# Nanobody design against an Enterococcus pyridoxamine 5'-phosphate oxidase domain protein

A lone leucine stands between polar neighbours on a strand near the C-terminus of the target, an Enterococcus protein with a putative pyridoxamine 5'-phosphate oxidase domain. The binder is a 115-residue nanobody (VHH).

Target sequence: MSNRRKKENTCNELVVIMTTNAMRFPEVQAFWKPCRKLNTYSMLFCMEEEDLIASCLKANPRGSVCIFNLETEHVLLLKGIFTQVKVTKLQLEDYFVQYEEMKQRMTPIVFEFQSLTKEELTIY

Starting nanobody: QVQLQESGGGLVQAGGSLRLSCAVSGISISDYALYWYRQAPGKQRELVAIIWRDGDTDYADSAKGRFTISRDNTKNTVYLQMDNLKPEDTAVYYCNAVSVDGNYWGQGTQVTVSS

Structure prediction before any mutation:
């Protein structure tokens, strides 16, 4: 018996952010969900400031977000810009369901992603 | 030097309409994804509308059916037509131009919707 009869806000999306480090290798971080999704093309990501991906995004704001819907197997590729944004501790607790898991961490950092494009990818 | 200047805000009664303009200089808007955002006091900035470089548009759920984003590349100007305004639409509205080469913001225009 499944509790997933409602279709509107599925939790079955894998979200992968991708950027390029200074040596031109890809850097990748996966999320089960962004910490806040403003719509399909604009979303917030919360991570640890010490993560390599965070330092890469500070140095190079260009990146991609790949959203894989695990139920429909549709893949959306968004190419765009990450910008660090300031949020209060109260906003973190309100917006980021995983913040309680992060409260032992020293320095959360938040990036807003804004897409420049939209593209559905073909699965082969 | 790149400048984005919003105008057309003001006070309007609920159910009314406003047209916001964003005059852009220093870049060609045809090369940019163009966004309208809004921010109410004490709230986080939220997306309202996007017009993509190819002219396709997308809207936040709160704006669908009431707001229309458009642009005039010859005047280098972005517009947001806002119809059937509600008190919940009260905010500072910002235009934003985004590309791989730059991310530019206007200073915002206040929209106040009275009941």
């Amino acid at each position: 018996m499944s509790n997933r009869r409602k279709k509107e806000n599925t939790c079955n999306e894998l979200v992968v952010i991708m950027t390029t480090n200074a040596m031109r290798f890809p850097e990748v971080q996966a999320f089960w969900k962004p910490c806040r999704k403003l719509n399909t093309y604009s979303m917030l990501f919360c991570m640890e400031e010490e993560d390599l991906i965070a330092s890469c995004l500070k140095a190079n704001p260009r990146g991609s977000v790949c959203i894989f819907n695990l139920e429909t197997e549709h893949v959306l590729l968004l190419k765009g810009i990450f910008t660090q944004v300031k949020v209060t501790k109260l906003q973190l607790e309100d917006y980021f369901v995983q913040y309680e898991e992060m409260k032992q961490r020293m320095t959360p950092i938040v990036f807003e992603f804004q897409s420049l494009t939209k593209e559905e990818l073909t699965i082969y | 030097q790149v400048q984005l200047q919003e105008s057309g805000g003001g006070l309007v009664q609920a159910g009314g309409s406003l047209r916001l303009s964003c005059a852009v200089s220093g870049i060609s808007i045809s090369d940019y994804a163009l966004y309208w955002y809004r921010q109410a006091p004490g709230k986080q900035r939220e997306l309202v509308a996007i017009i993509w470089r190819d002219g396709d548009t997308d809207y936040a759920d709160s704006a669908k059916g009431r707001f229309t984003i458009s642009r005039d590349n010859t005047k280098n100007t972005v517009y947001l037509q806002m119809d059937n305004l509600k008190p919940e639409d009260t905010a500072v509205y910002y235009c934003n131009a985004v590309s791989v080469d730059g991310n530019y913001w206007g200073q915002g225009t206040q929209v106040t919707v009275s009941s």

All structures and binding outcomes here are computational estimates, and none has been measured. Each round applies script-chosen changes to the current lead, the best design so far, and compares the result with it. Changes are always to the nanobody, and numbering runs sequentially along each chain, without an antibody scheme. The starting design has no reliably predicted position on the target.

## Round 1: Y35K

Y35K, in CDR1, ranks worse than the starting design. An aromatic ring gives way to a flexible, positively charged chain. Neither version docks convincingly, so contacts cannot explain the drop, and the change is discarded.

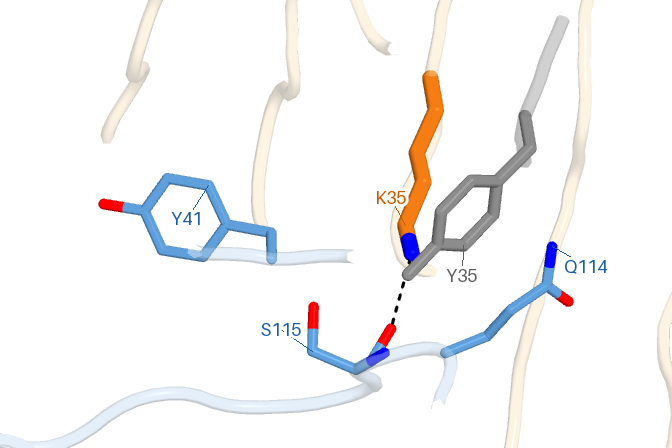
Y35K near target Tyr41, Gln114 and Ser115, with the old side chain gray, the new one orange and target residues blue. Throughout, dashed lines are the polar contacts of just the one model drawn; the description keeps to bonds found in a majority of the models.

## Round 2: Y35V and D56T

Together, Y35V and D56T are expected to hurt. They shrink the CDR1 tyrosine and remove a negative charge from CDR2. The binding mode remains uncertain and neither change can be singled out, so the starting design stays the current lead.

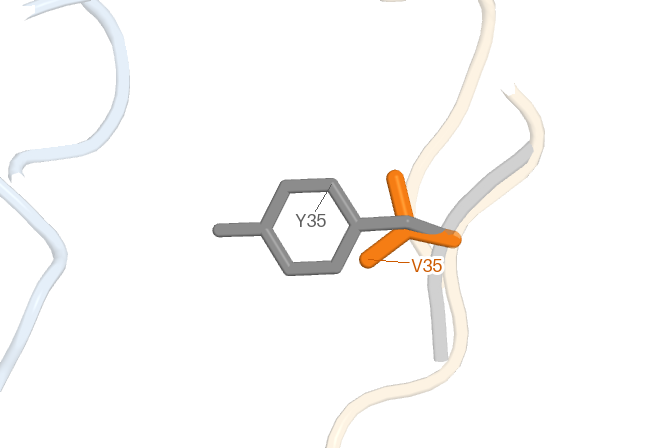
Y35V, with the old binder laid onto the new pose and no target residue close enough to draw.

## Round 3: W52L

W52L, in CDR2, is predicted to boost binding greatly. With tryptophan there is no dependable complex, whereas Leu52 settles against target Tyr41, Ser115 and Lys118. Leucine plausibly fits between the tyrosine ring and the hydrocarbon stem of the lysine more easily than a rigid double ring does. This design becomes the current lead.

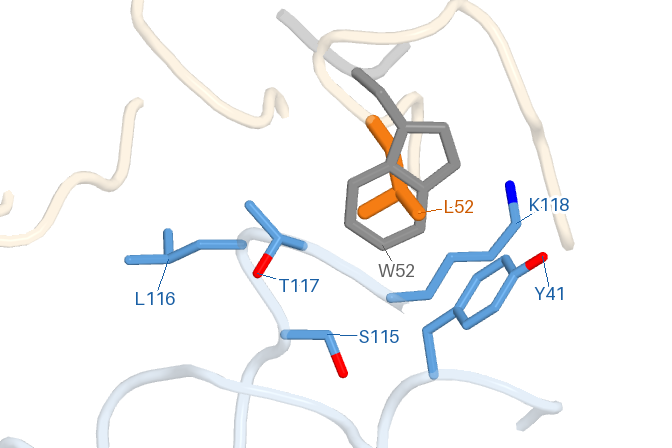
W52L with target Tyr41, Ser115, Leu116, Thr117 and Lys118.

## Round 4: V98L

The CDR3 change V98L is predicted to be neutral. Nanobody Val98 rests on the hydrophobic target pair Ile81 and Leu116, and leucine keeps both while also reaching Gln114. The extra carbon appears to be tolerated without adding much. Valine stays.

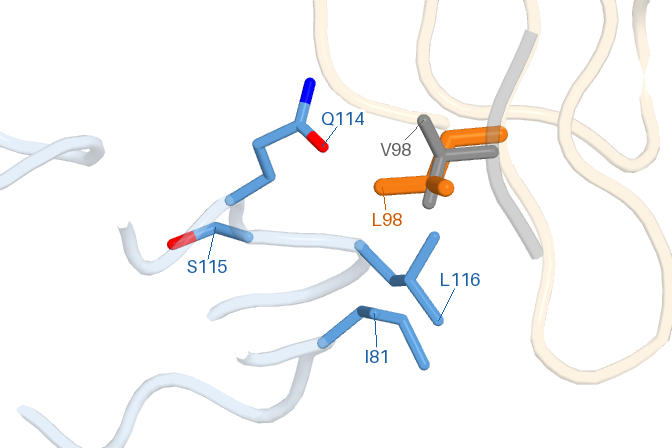
V98L with target Ile81, Gln114, Ser115 and Leu116.

## Round 5: Y35F and D56Y

Combining Y35F with D56Y is predicted to be strongly deleterious. In the current lead, Tyr35 lies against target Gln114 and hydrogen-bonds to the Ser115 backbone, while Asp56 hydrogen-bonds to target Tyr41 and forms a salt bridge with Lys118. The changes remove both the hydroxyl and the charge, and the variant no longer docks reliably. Either loss could be responsible, and neither change is kept.

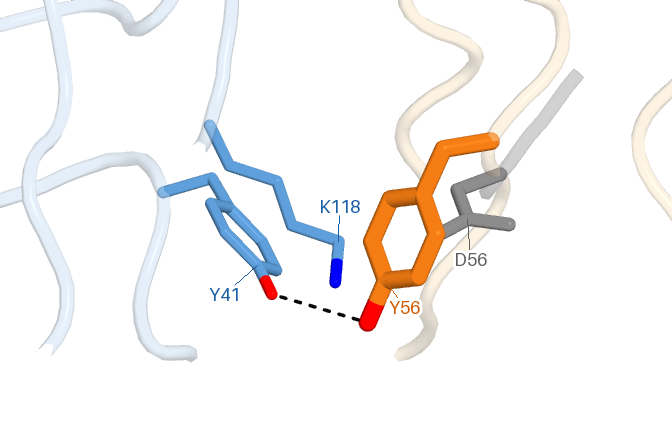
D56Y with target Tyr41 and Lys118.

## Round 6: R53L and S99N

With R53L in CDR2 and S99N in CDR3, the design ranks better. Nanobody Arg53 only grazes target Leu116. Leu53 packs against Leu116 and Thr117, and its backbone hydrogen-bonds to that of Leu116. Position 99 stays on the fringe of target Ile81 and Leu116 with either side chain. The contacts suggest that a nonpolar residue lets CDR2 approach the strand more closely, though neither change is tested alone. Both are carried forward.

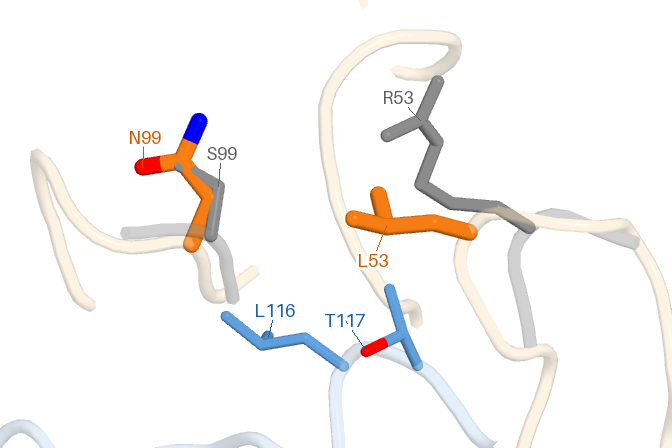
R53L and S99N, with target Leu116 and Thr117.

## Round 7: D56Y and V98F

D56Y paired with V98F is expected to hurt badly. The first removes the acid that pairs with target Lys118, and the second puts a ring where valine meets target Ile81 and Leu116. No trustworthy pose results. D56Y is shared with round 5, which casts suspicion on it, but crowding at position 98 is also possible. The current lead stands.

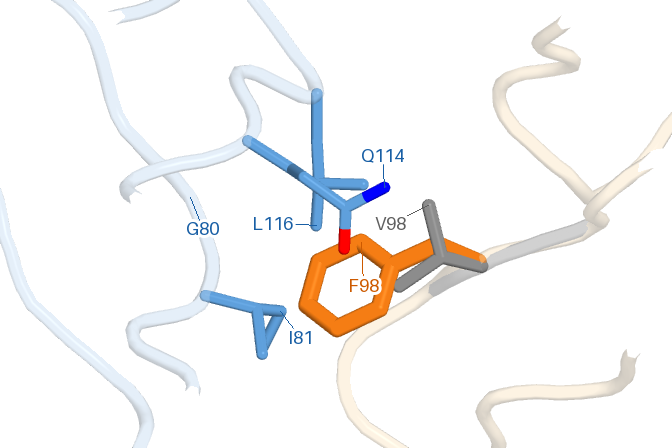
V98F with target Gly80, Ile81, Gln114 and Leu116, the variant laid onto the earlier design's pose.

## Round 8: Y35L

On its own, Y35L is predicted to diminish binding sharply. Leucine has neither the flat ring that lies on target Gln114 nor the hydroxyl that reaches the Ser115 backbone, and the modelled complex becomes unreliable. Hydrophobic bulk alone seems insufficient against this polar stretch, so Tyr35 stays.

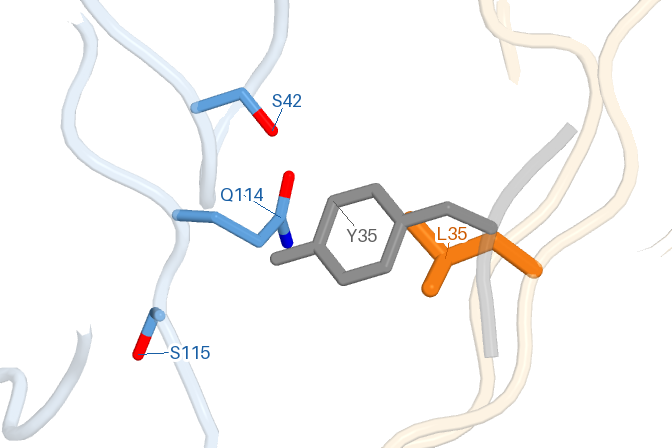
Y35L with target Ser42, Gln114 and Ser115.

## Round 9: L52T

L52T ranks far worse. Nanobody Leu52 now spans target Tyr41, Ser115, Leu116 and Lys118, whereas threonine retains only Tyr41. The shorter, more polar side chain probably cannot bridge the target's loop and strand. The change is dropped.

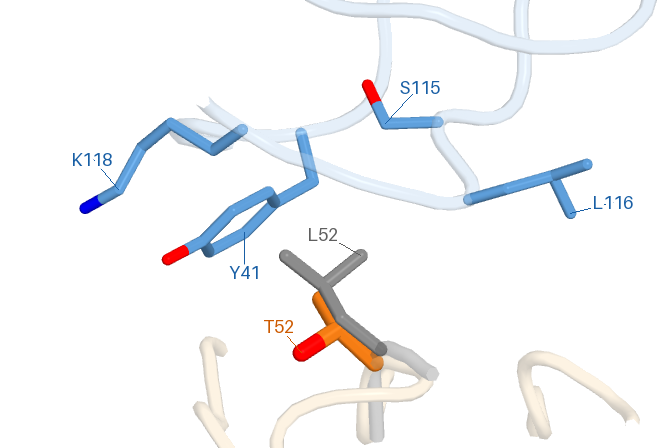
L52T with target Tyr41, Ser115, Leu116 and Lys118.

## Round 10: V98M and N99Y

The CDR3 pair V98M and N99Y is predicted to be highly deleterious. Both enlarge side chains beside target Ile81 and Leu116, where valine sits closely and asparagine makes only glancing contact. Crowding is a possible cause, but with no credible pose for the variant it cannot be traced to either residue. Neither is retained.

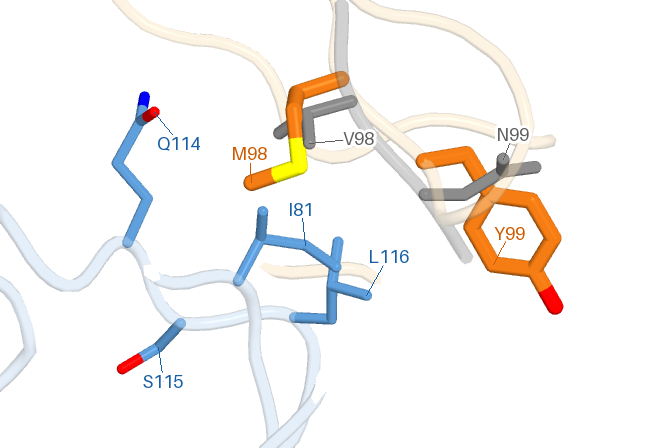
V98M and N99Y, with target Ile81, Gln114, Ser115 and Leu116.

## Round 11: L53H

L53H is expected to hurt considerably. Nanobody Leu53 covers target Leu116 and Thr117 and makes a backbone hydrogen bond there, but with histidine the docking becomes uncertain. Histidine has the same backbone groups, so its flat, polar ring is presumably a poor match for this surface. Leucine remains.

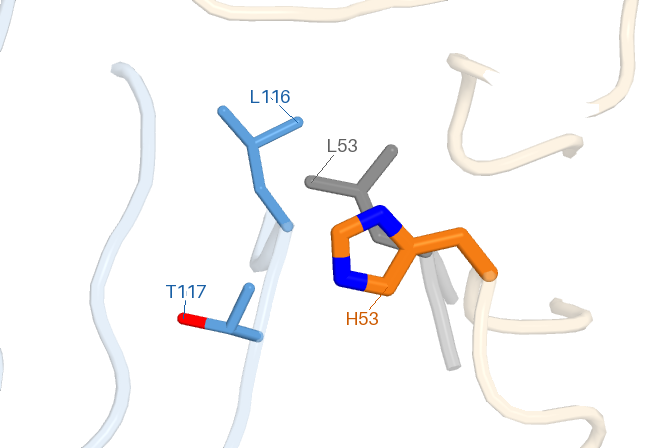
L53H with target Leu116 and Thr117.

## Round 12: Y35L and T57Y

Y35L, this time with T57Y in CDR2, ranks much worse than the current lead. Leu35 still touches target Gln114 but cannot hydrogen-bond to the Ser115 backbone, and position 57 merely brushes target Tyr41 before and after.

Elsewhere, nanobody Asp58, Asn99 and Val100 gain packing on target Thr40, Leu116 and Ile81, respectively. Nanobody Leu47 leaves target Asn39, however, and the hydrogen bonds from Asn96 to target Gln114 and from Val100 to target Arg62 disappear. The result agrees with round 8, and both changes are set aside.

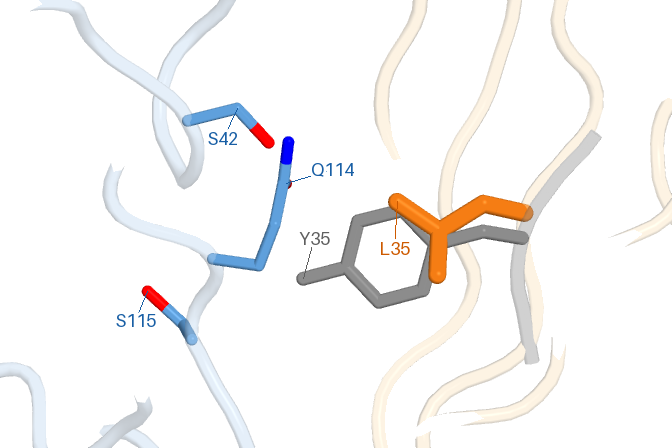
Y35L with target Ser42, Gln114 and Ser115.

## Round 13: I50S and L52W

In CDR2, I50S and L52W together are predicted to diminish binding substantially. Ile50 only skims target Asn39, Tyr41 and Ser42, and serine gains a hydrogen bond to Asn39. The restored Trp52 keeps target Tyr41 and Ser115 but loses Leu116 and Lys118, while neighbouring Leu53 loses its backbone bond and its packing. In light of round 3, tryptophan likely holds the loop off the strand, though the serine's part is unresolved. The current lead is unchanged.

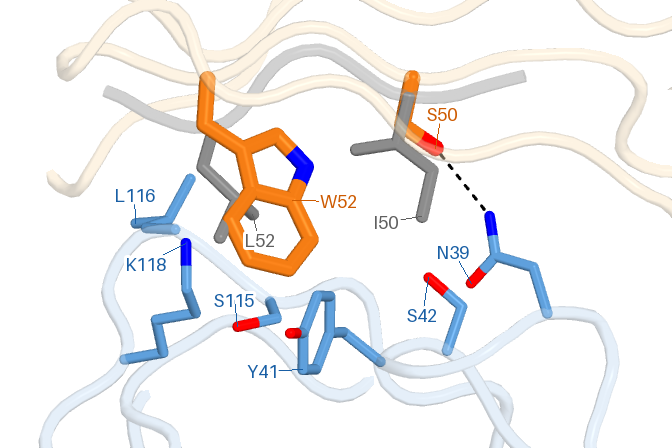
L52W and I50S, with target Asn39, Tyr41, Ser42, Ser115, Leu116 and Lys118.

## Round 14: D54P and Y59Q

D54P with Y59Q, both in CDR2, is predicted to be deleterious. Proline gives up the salt bridge from Asp54 to target Lys118, and glutamine loses the faint contact of Tyr59 with target Asn39. Nanobody Asp56 also loses its bridge to Lys118, and Asp58 its hydrogen bond to target Thr40. Lost charge pairing and a reshaped loop are both plausible causes. Neither change goes forward.

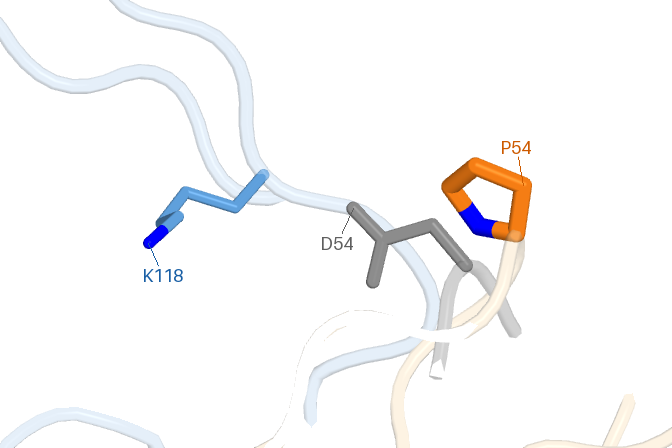
D54P with target Lys118.

## Round 15: L52Y

L52Y ranks about level with the current lead. Tyrosine keeps target Ser115, Leu116 and Lys118 and trades Tyr41 for Thr117. The salt bridge to Lys118 passes from nanobody Asp56 to Asp58, which releases target Thr40, and nanobody Leu47 leaves target Asn39. Position 52 can evidently take a single ring, perhaps because this one still follows the strand. Leucine is retained.

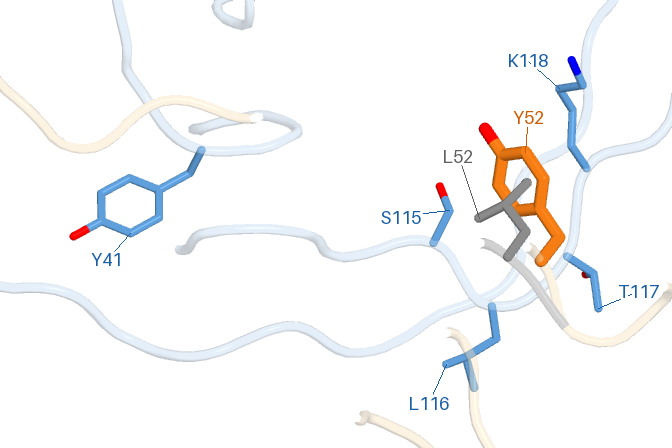
L52Y with target Tyr41, Ser115, Leu116, Thr117 and Lys118.

## Round 16: L53W and N99Y

L53W plus N99Y is expected to hurt severely. Trp53 touches target Thr117 but loses both the packing and the backbone bond to Leu116. Nanobody Leu52 also comes off Leu116, and Leu47 off target Asn39. Tyr99 is as peripheral as the asparagine it replaces, so the contacts point toward the tryptophan without isolating it. Both changes are discarded.

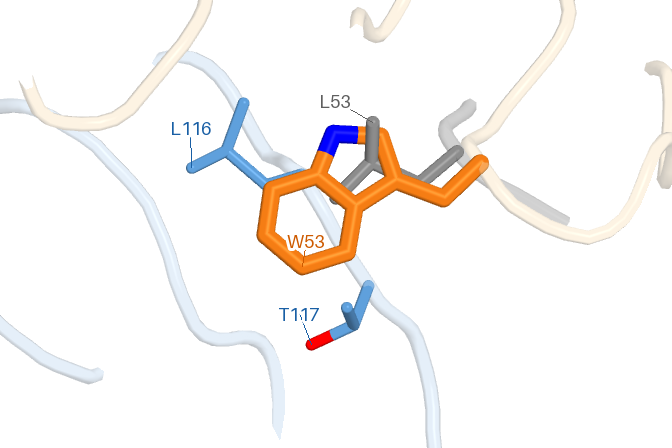
L53W with target Leu116 and Thr117.

## Round 17: V98I and V100F

V98I and V100F, in CDR3, are together predicted to be beneficial. Ile98 keeps target Ile81 and Leu116 and adds Gln114. Val100 contacts only target Arg62; Phe100 preserves that packing and the backbone hydrogen bond while extending over Lys79, Gly80 and Leu116.

A ring suits this spot, since glycine leaves room and arginine and lysine offer long nonpolar stems. V98L gains the same Gln114 contact to no clear effect in round 4, so phenylalanine is the likelier contributor, although it is not tested alone. Both changes enter the current lead.

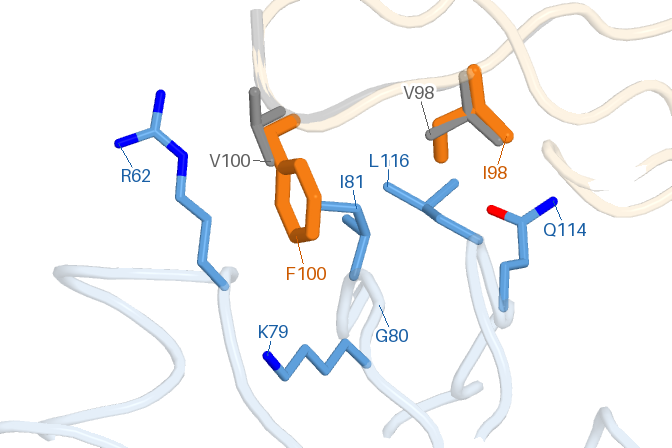
V100F and V98I, with target Arg62, Lys79, Gly80, Ile81, Gln114 and Leu116.

## Round 18: N99T and F100E

With N99T and F100E, the design ranks worse. Thr99 remains marginal to target Ile81 and Leu116. Glu100 keeps the backbone bond to target Arg62 but sheds all the ring's packing, and nanobody Leu52 slips off Leu116. No salt bridge forms from the glutamate despite the nearby positive charges, which suggests that covering this surface matters more than matching its charge. The current lead keeps Asn99 and Phe100.

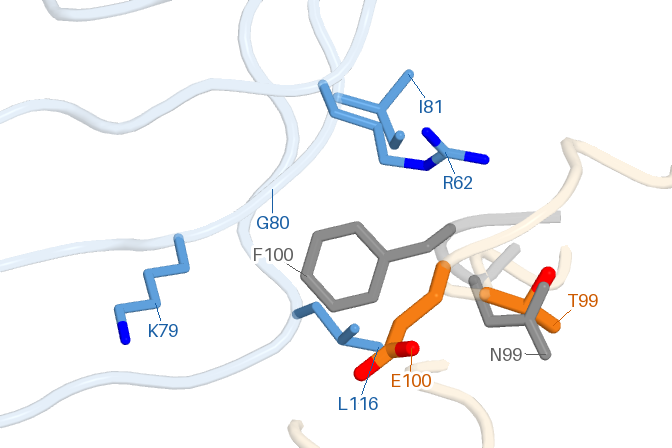
F100E and N99T, with target Arg62, Lys79, Gly80, Ile81 and Leu116.

## Round 19: L53W and D58F

The CDR2 pair L53W and D58F is predicted to diminish binding greatly. Nanobody Asp58 lies against target Asn39 and Tyr41 and hydrogen-bonds to both the backbone and side chain of Thr40, bonds that a phenyl ring cannot make. Tryptophan again replaces the leucine on target Leu116 and Thr117. The variant has no dependable pose, and either change could account for that. Neither is adopted.

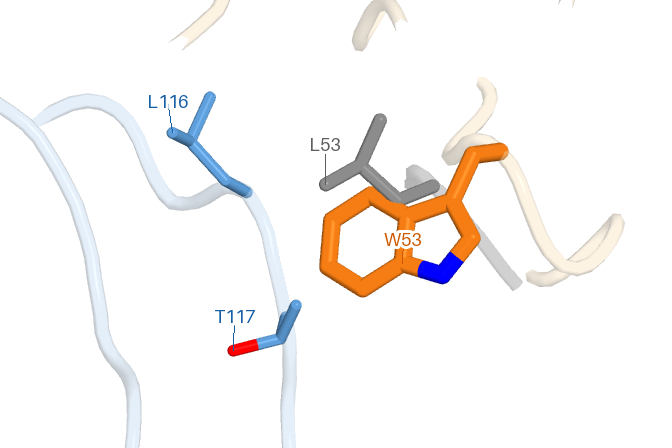
L53W with target Leu116 and Thr117, the variant laid onto the earlier design's pose.

## The resulting design

The best design overall comes from round 17 and carries W52L, R53L, V98I, S99N and V100F. It ranks far better than the start, and its interface is predicted with confidence.

Final nanobody: QVQLQESGGGLVQAGGSLRLSCAVSGISISDYALYWYRQAPGKQRELVAIILLDGDTDYADSAKGRFTISRDNTKNTVYLQMDNLKPEDTAVYYCNAINFDGNYWGQGTQVTVSS

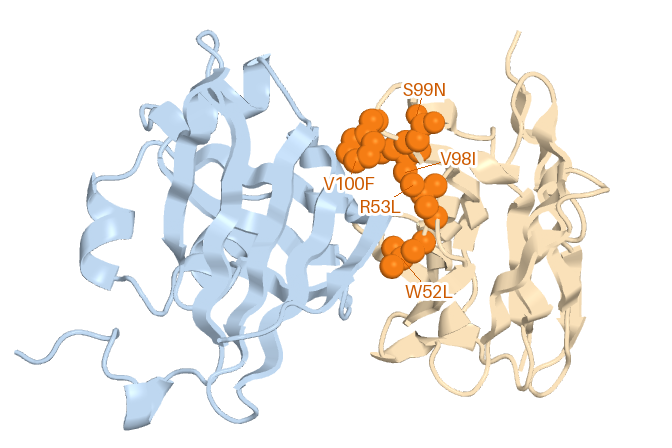
The whole final complex, with the target pale blue, the binder pale orange and side chains that differ from the start as orange spheres.

## What this target wants from a binder

The predictions favor nonpolar cover for target Leu116, supplied by nanobody Ala33, Leu52, Leu53, Ile98 and Phe100. Leucine is preferred at 53, where the backbone also bonds to the strand. Position 52 takes leucine or tyrosine, 98 takes valine, leucine or isoleucine, and 100 appears to suit a ring spanning target Arg62, Lys79 and Gly80.

Around this core, the models favor polar partners. Nanobody Tyr35 bonds to the target Ser115 backbone, Asp54 and Asp56 pair with target Lys118, and Asp58 holds target Thr40. Other modelled contacts are never varied: nanobody Tyr37 and Arg45 with target Glu112, Tyr37 and Asn96 with target Gln114, Gln44 with target Lys86 and Gln91, Leu47 with target Leu38 and Asn39, and Asp101 with target Arg62.

The predictions argue against replacing Tyr35, against threonine or tryptophan at 52, and against histidine at 53. On weaker evidence from paired changes, they also disfavor tryptophan at 53, phenylalanine or methionine at 98, tyrosine at 99, glutamate at 100 and the loss of any of the three CDR2 aspartates that contact the target.